# Shaping a minibinder against a Paenibacillus DUF309 protein

How can a small helical binder suit a surface that is both oily and charged? This site on the DUF309 domain-containing protein from Paenibacillus combines glutamates, histidines and a lysine with aromatic and aliphatic side chains. Covering nonpolar groups is generally favorable, but stripping water from polar ones costs energy unless they find new partners.

Target sequence: MGTDHAYDERFVHFVVLFNVDEDYFECHEVMEELWLEEGRNVLYQGLLQAAVGLHHFRNDNFSGAVKLFTQAENKLVHYPDELMGLDLKQLRADIGQSLAPLRAWQERGAASSGEAPPAFAPFRLVVLDVRLRELAKALAEIPFEIRLHGED

Starting binder, 65 residues: SEFADRVMEEVKRAGLSKNELRRLIREAARMYRRTGNPDYKELKKALVDYFLIVFIIDDLHEDQQ

This is the structural model for those sequences.
């Protein structure tokens, strides 16, 4: 057994919500809680903004998506390519692939000219650490509603 | 749906706090789980959209003052 990595359960849940459920509101909720408890950690804020950017893109709020992806990109550029068990290099690349066409489309005034916006292209967090991957897989086996609430 | 539209008109006029709106989102989700009524699923979706437009974008502006 290599190094033991202790991951906050909320961080593991964020990964599952992002990759499996694609529920970016719940991504926001769980990460905001962690972000506040961890001294408003800028890495967590960047991850949260990527999720909310995807929400807005999916729901055709293109100016919101551009704003959130830009903020996420600005924060994540300062971190190592591999951090917290994640491939941050790939995440930054994926954000850029969504952001660049949206920004260009917006800057051309293409909405007022009737040009179709770029199609929604979701991306996932690439999990590099075996322990995080195992925890996320185990958590994903629990039904979504049970993972979030426990009561009805 | 007309139900979700009517509720959202009132929510927007009420000027709810972030925590009040969060509570409504959770309640709509709970009502959908209990009843299976798709009106609550649509209401939850509308509330989430509104929440993430109004509070998350606005919070980012305030955080960068």
């Amino acid at each position: 057994m290599g190094t033991d990595h202790a991951y906050d359960e909320r961080f593991v849940h964020f990964v599952v919500l992002f990759n499996v459920d694609e529920d970016y509101f719940e991504c926001h909720e769980v990460m905001e809680e962690l972000w506040l408890e961890e001294g408003r950690n800028v890495l967590y804020q960047g991850l949260l903004q990527a999720a909310v950017g995807l929400h807005h893109f999916r729901n055709d709020n293109f100016s919101g998506a551009v704003k959130l992806f830009t903020q996420a990109e600005n924060k994540l550029v300062h971190y190592p390519d591999e951090l917290m068990g994640l491939d941050l290099k790939q995440l930054r690349a994926d954000i850029g692939q969504s952001l660049a066409p949206l920004r260009a489309w917006q800057e051309r005034g293409a909405a007022s000219s009737g040009e179709a916006p770029p199609a929604f292209a979701p991306f996932r967090l690439v999990v590099l650490d075996v322990r995080l991957r195992e925890l996320a897989k185990a958590l994903a086996e629990i039904p979504f509603e049970i993972r979030l609430h426990g009561e009805d | 749906s007309e139900f979700a539209d009517r509720v959202m008109e009132e929510v927007k006029r009420a000027g709810l706090s972030k925590n009040e709106l969060r509570r409504l989102i959770r309640e709509a989700a709970r009502m959908y789980r209990r009843t299976g009524n798709p009106d609550y699923k649509e209401l939850k979706k509308a509330l989430v959209d509104y929440f993430l437009i109004v509070f998350i974008i606005d919070d980012l502006h305030e955080d960068q003052q």

All structures and outcomes here are predicted by a model, and none comes from an experiment.

At the start, the binder's second helix forms salt bridges to acidic target residues, including Glu29 and Glu32. Its third helix lies against the target's Phe25, His28, Val52 and His55. Each round makes one or two replacements in the running best, initially the starting binder, and is judged against it.

## Round 1: K45L

What happens when leucine replaces Lys45 in the binder's third helix?

Prediction: K45L is expected to be damaging, so the starting binder remains the running best.

Lys45 only grazes the target's Asn59, and leucine finds no lasting partner. Elsewhere, binder Ile57 gains contact with target Leu68, while binder Leu52 loses its packing against target Phe25. That loss may contribute, although the contacts at position 45 explain little.

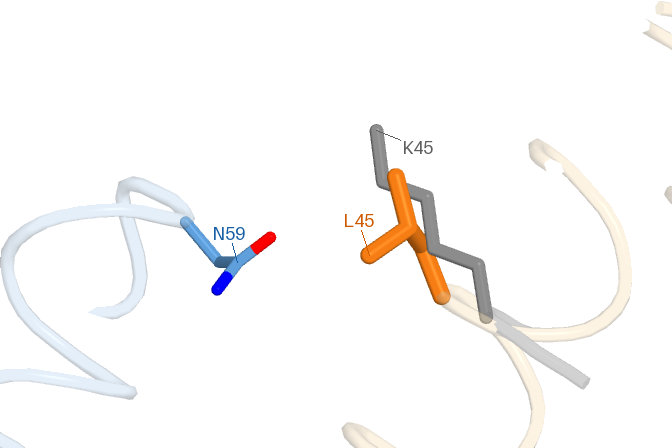
K45L near target Asn59, with the old side chain in gray, the new one in orange and target residues in blue. Here and below, any dashes link polar atoms that lie close in one sampled model; the text follows the consensus of the predictions, so the two can differ.

## Round 2: K41A and I57L

How does the binder fare with alanine for Lys41 and leucine for Ile57, both in the third helix?

Prediction: Together, K41A and I57L improve predicted binding, and both are carried forward.

Position 41 has no persistent target contact before or after. Ile57 also lacks one, but Leu57 settles against the target's His56, Gly64, Lys67 and Leu68. Leucine branches farther from the backbone than isoleucine, which may help it fit this patch. Alanine also favors helices, however, and the two contributions cannot be separated.

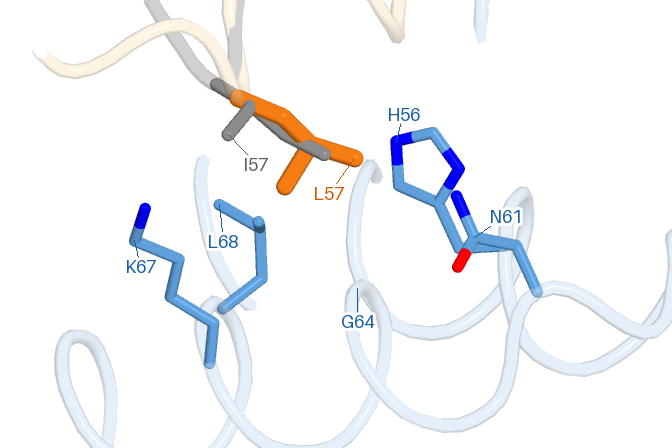
I57L beside target His56, Gly64, Lys67 and Leu68.

## Round 3: L52F

What does phenylalanine do in place of Leu52, on the binder's third helix?

Prediction: Computed binding is reduced with L52F, and leucine stays.

Leu52 nestles among the target's Phe25, His28, Val52 and His55 and has a backbone hydrogen bond with His56. Phenylalanine keeps the four packing partners and adds target Tyr24, while binder Val48 gains target His55. The hydrogen bond disappears, though. The larger ring may disturb the local fit even as it touches more of the target.

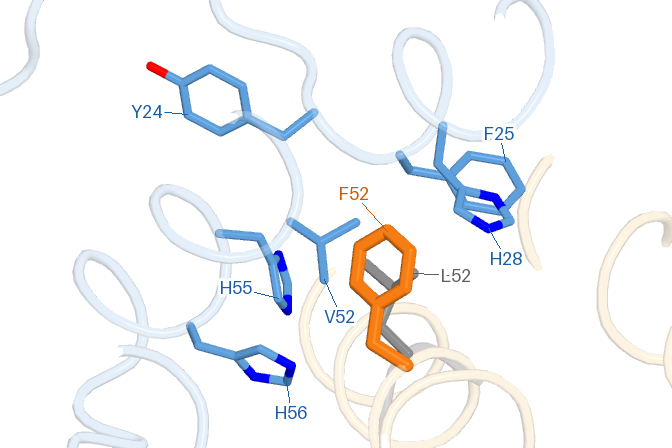
L52F among target Tyr24, Phe25, His28, Val52, His55 and His56.

## Round 4: R22Q

What follows when Arg22, in the binder's second helix, becomes glutamine?

Prediction: R22Q is predicted to be severely damaging and is not kept.

Arginine rests against target Glu29 and forms salt bridges with both Glu29 and Glu32. The shorter, neutral glutamine offers only a hydrogen bond to Glu29. The likely cost is the loss of a positive charge that reaches both carboxylates.

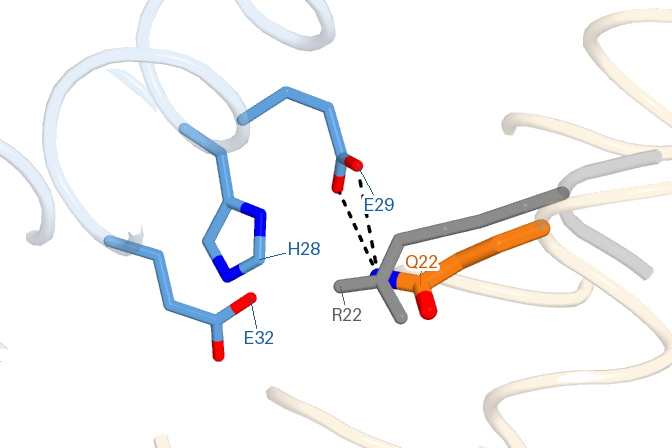
R22Q with target His28, Glu29 and Glu32.

## Round 5: D59G

How does exchanging Asp59 for glycine in the third helix affect the binder?

Prediction: D59G is predicted to be advantageous and joins the running best.

Neither residue holds a steady contact with the target, so direct contacts do not explain the gain. In the starting design, Asp59 lies near the similarly charged target Glu32. Removing a negative charge may therefore ease repulsion, but that close approach is not seen in the design being changed here.

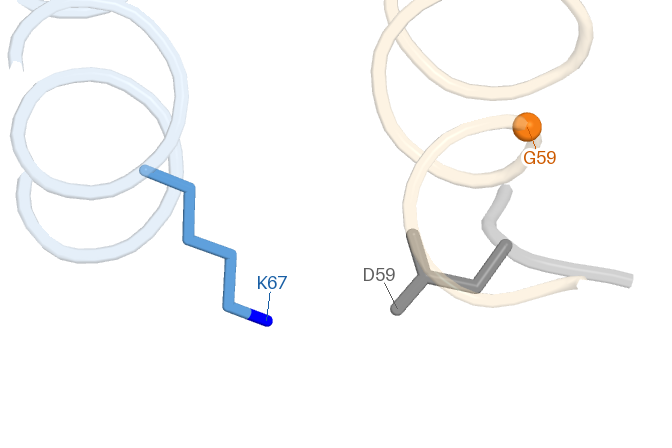
D59G shown with target Lys67.

## Round 6: L57W

What is the effect of tryptophan in place of the binder's Leu57?

Prediction: Modelled binding is greatly reduced by L57W, so Leu57 remains.

Leucine touches the target's His56, Gly64, Lys67 and Leu68, whereas tryptophan retains only Leu68. Its broad, rigid indole ring probably cannot settle into the small space beside Gly64.

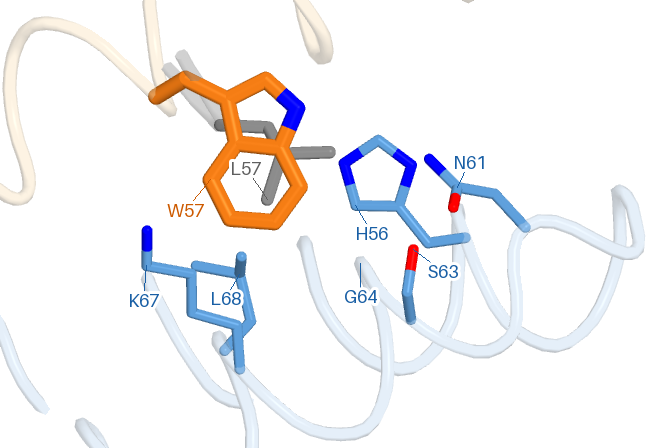
L57W with target His56, Gly64, Lys67 and Leu68.

## Round 7: D49H

What if Asp49, on the binder's third helix, becomes histidine?

Prediction: D49H is expected to be damaging, and the running best keeps aspartate.

Both side chains hydrogen-bond to target His55, and histidine also leans against target Asn59. The contacts alone do not account for the decline. A compact, negatively charged carboxylate may simply be a better partner for His55 than another imidazole ring.

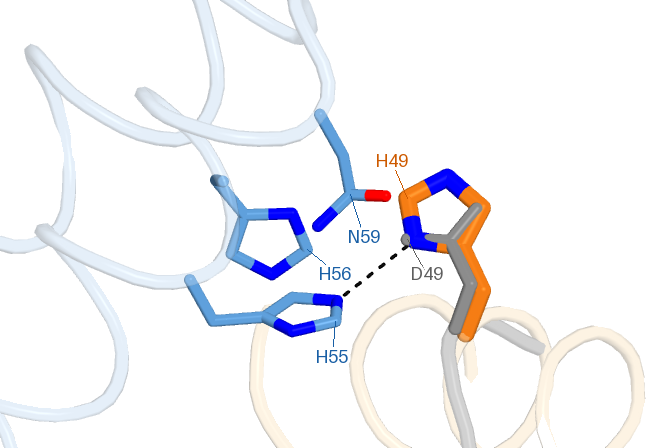
D49H near target His55, His56 and Asn59.

## Round 8: R33E and D49F

How does the binder respond to glutamate for Arg33 in its second helix, together with phenylalanine for Asp49?

Prediction: R33E with D49F is predicted to be highly damaging, and neither is retained.

Beforehand, Arg33 lies against target Glu145 and Asp49 hydrogen-bonds to target His55. Afterward, the binder cannot be placed reliably, so there are no new contacts to interpret. Glutamate could repel Glu145, and the phenylalanine side chain cannot supply the hydrogen bond. Either or both may be responsible.

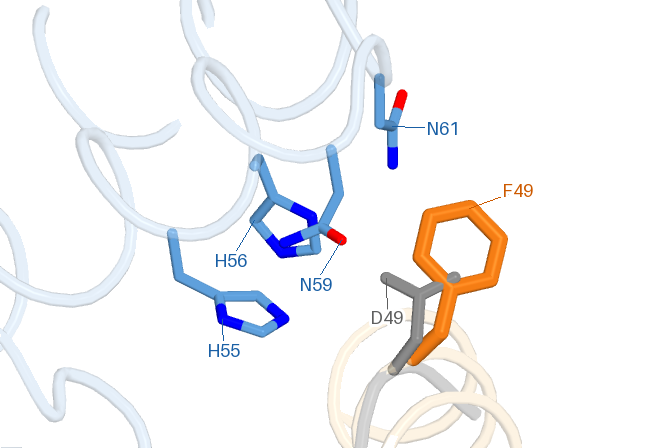
D49F with target His55, His56, Asn59 and Asn61.

## Round 9: R33N and H61W

What comes of pairing asparagine for Arg33 with tryptophan for His61, late in the binder's third helix?

Prediction: R33N and H61W together reduce predicted binding and are set aside.

Arg33 packs against target Glu145, which the shorter asparagine scarcely reaches. His61 hydrogen-bonds to target Lys67, which tryptophan merely brushes. Binder Leu57 gains a backbone hydrogen bond with Lys67, apparently too little to compensate. Both replacements weaken a contact, so neither can be singled out.

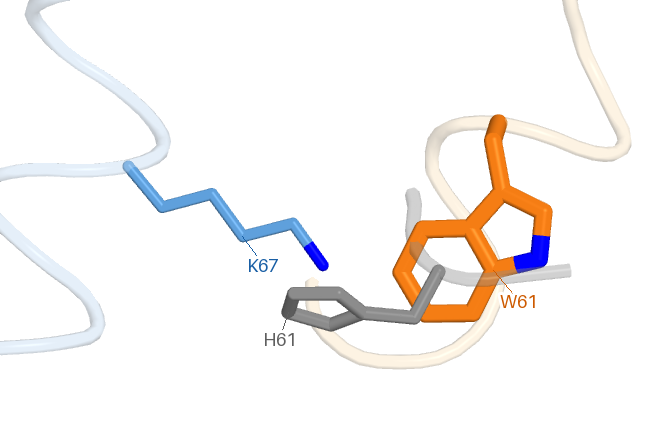
H61W beside target Lys67, with the old binder superimposed on the new pose.

## Round 10: R22H

How does histidine compare with arginine at binder position 22?

Prediction: With R22H, computed binding is sharply reduced, and Arg22 stays.

Histidine touches target Glu29 and hydrogen-bonds to it, but the salt bridges to Glu29 and Glu32 are gone. Binder Leu60 also loses contact with target Leu68. Like glutamine, histidine is shorter than arginine, and it is mostly uncharged at neutral pH. Both results suggest that a hydrogen bond cannot stand in for charge and reach here.

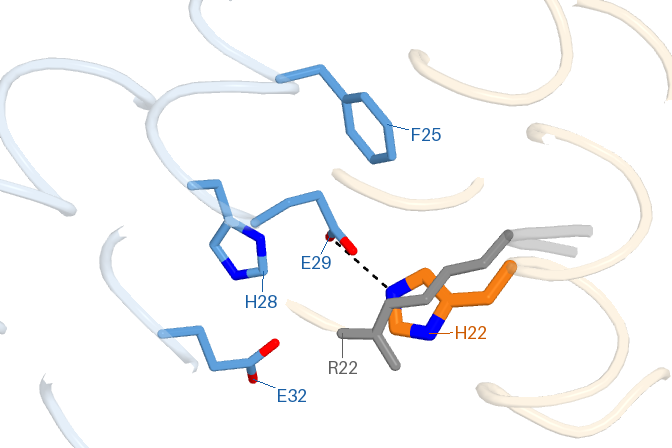
R22H with target Phe25, His28, Glu29 and Glu32.

## Round 11: I56V

What happens when Ile56, in the binder's third helix, is shortened to valine?

Prediction: I56V improves predicted binding and becomes part of the running best.

Both residues sit against the target's His28 and Val52, so the contacts offer no clear explanation. Valine keeps a branched, nonpolar shape with one carbon fewer and may fit the same space with less strain.

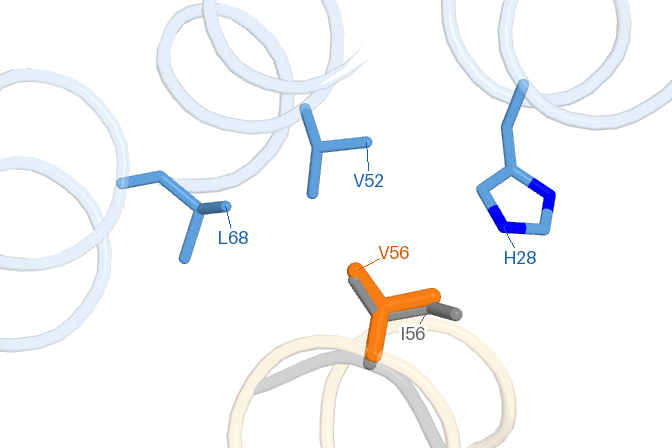
I56V with target His28, Val52 and Leu68.

## Round 12: L52S

What does serine do in place of the binder's Leu52?

Prediction: L52S is expected to be severely damaging, so leucine is retained.

Leucine packs among the target's Phe25, His28, Val52 and His55, but the serine variant yields no trustworthy bound arrangement. A small polar side chain presumably leaves this central surface poorly covered. Together with L52F, this points to a preference for a medium-sized nonpolar residue.

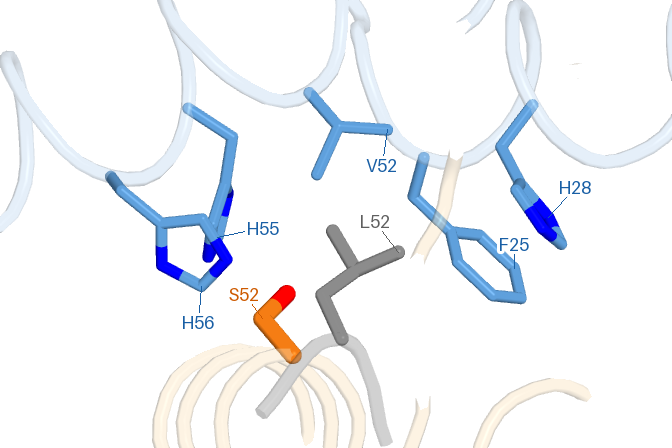
L52S overlaid on the earlier design's pose, with target Phe25, His28, Val52, His55 and His56.

## Round 13: L57D

How does the design fare with aspartate at binder position 57?

Prediction: Predicted binding is greatly reduced, and L57D is dropped.

Aspartate hydrogen-bonds to target His56 and still touches His56 and Leu68, but gives up leucine's contacts with Gly64 and Lys67. Binder Leu52 loses target Phe25 and trades its backbone hydrogen bond with His56 for packing, while binder Val56 loses target Val52.

New contacts appear, including a salt bridge from binder Lys44 to target Asp23, but seem not to compensate. Partly burying a carboxylate may be costly and may unsettle the neighboring packing.

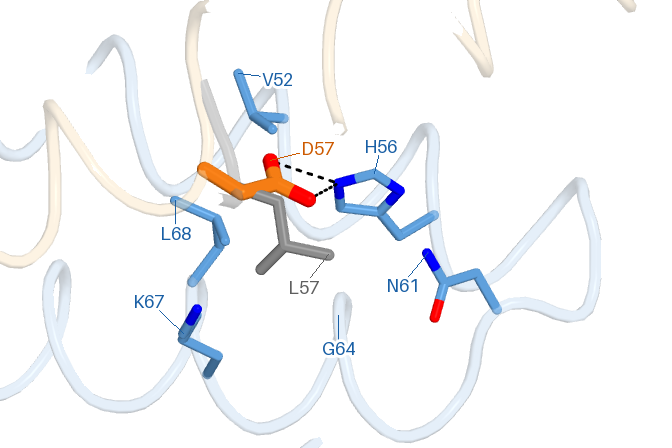
L57D among target Val52, His56, Gly64, Lys67 and Leu68.

## Round 14: V56G

What follows when the binder's Val56 becomes glycine?

Prediction: V56G is predicted to be highly damaging, and valine remains.

Valine packs against target His28 and Val52, whereas glycine hardly meets His28. The binder shifts, so its Leu57 loses target Gly64 and Lys67 and its Leu60 loses target Gln71, although its Arg33 gains a salt bridge to target Glu145. Trimming isoleucine to valine helps in the model, but removing the side chain probably takes away support and makes the helix more flexible.

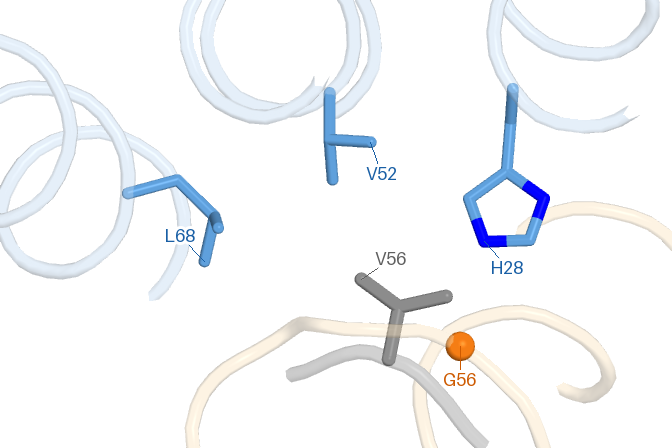
V56G with target His28, Val52 and Leu68.

## Round 15: L57Q

What is the effect of glutamine in place of the binder's Leu57?

Prediction: L57Q is predicted to be tolerated, with binding essentially unchanged, and the running best keeps leucine.

Glutamine preserves packing with target Gly64 and Leu68. It no longer packs against His56 or Lys67, but forms a hydrogen bond with target Asn61 and a backbone hydrogen bond with Lys67. Elsewhere, binder Arg30 meets target Asp152, and binder Leu52 loses its backbone hydrogen bond with target His56. Uncharged and flexible, glutamine appears able to exchange some packing for polar contacts.

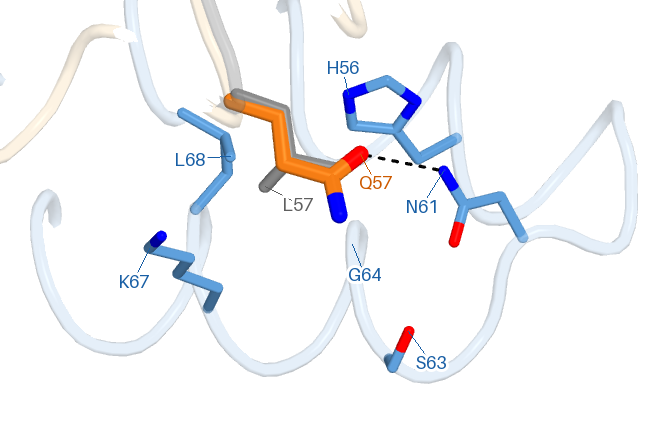
L57Q beside target His56, Asn61, Gly64, Lys67 and Leu68.

## Round 16: V48W

What if tryptophan replaces Val48 in the binder's third helix?

Prediction: V48W sharply reduces modelled binding and is not carried forward.

Valine touches only target Phe25, while tryptophan spreads across Tyr24, Phe25, His28 and His55. The binder moves, gaining contacts through its Arg33, Lys44 and Lys45. However, its Phe51 loses target His28, and its Leu52 loses target Phe25 and His55. The large ring seems to win its contacts by displacing its neighbors.

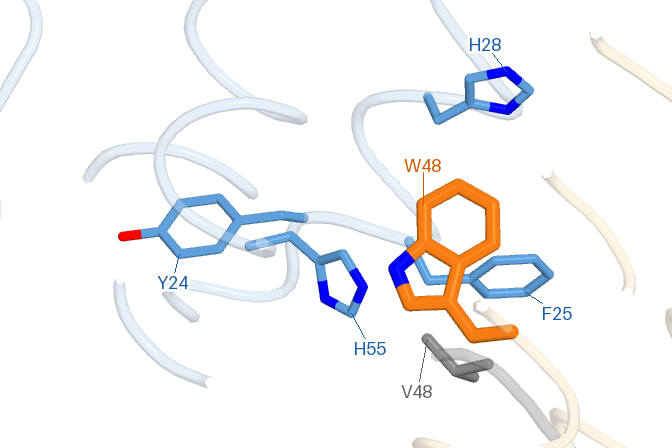
V48W with target Tyr24, Phe25, His28 and His55.

## Round 17: D49F and Q64L

How does the binder fare with phenylalanine for Asp49 and leucine for Gln64, in its terminal loop?

Prediction: The combination of D49F and Q64L is expected to be severely damaging, and neither is kept.

Asp49 hydrogen-bonds to target His55, while Gln64 only skims target Gln45 and Gln71. The variant has no dependable placement on the target. D49F is the likelier cause, since round 8 includes it and ends similarly, but it is never tested alone.

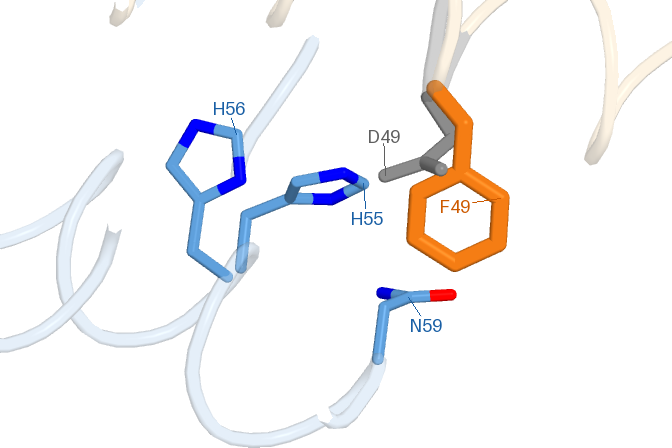
D49F overlaid on the earlier design's pose, with target His55, His56 and Asn59.

## The final design

The overall best design comes from round 11 and carries K41A, I56V, L57 in place of Ile57 (I57L) and D59G. Its predicted binding is greatly improved over the start, and its interface is modelled with confidence.

Final sequence: SEFADRVMEEVKRAGLSKNELRRLIREAARMYRRTGNPDYAELKKALVDYFLIVFVLDGLHEDQQ

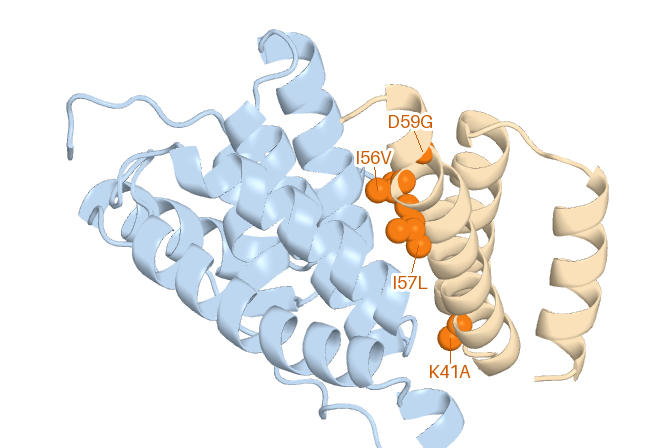
The whole final complex, with the target in pale blue, the binder in pale orange and the side chains that differ from the start as orange spheres.

## What this target wants from a binder

On the binder's second helix, the predictions favor long, positively charged side chains facing the target's glutamates. Arg22 bridges target Glu29 and Glu32, and neither glutamine nor histidine substitutes for it. Binder Lys18 pairs with target Glu32 and binder Arg33 rests on target Glu145, though their individual contributions are untested.

On the third helix, they favor nonpolar side chains of closely matched size: valine at 48 against target Phe25, leucine at 52 among target Phe25, His28, Val52 and His55, and valine at 56 against target His28 and Val52. Position 57, beside target Gly64 and Leu68, takes leucine or glutamine about equally well. Aspartate is preferred at 49, opposite target His55. Binder Phe51 and Leu60, with Ile25 from the second helix, complete the packing but are never varied.

The predictions argue against aromatic bulk at binder positions 48, 52 and 57, serine at 52, glycine at 56 and aspartate at 57. They also prefer lysine to leucine at 45 and glycine to aspartate at 59, for less clear reasons. Overall, they favor preserving the central fit and the charge pairing over adding contacts that disturb them.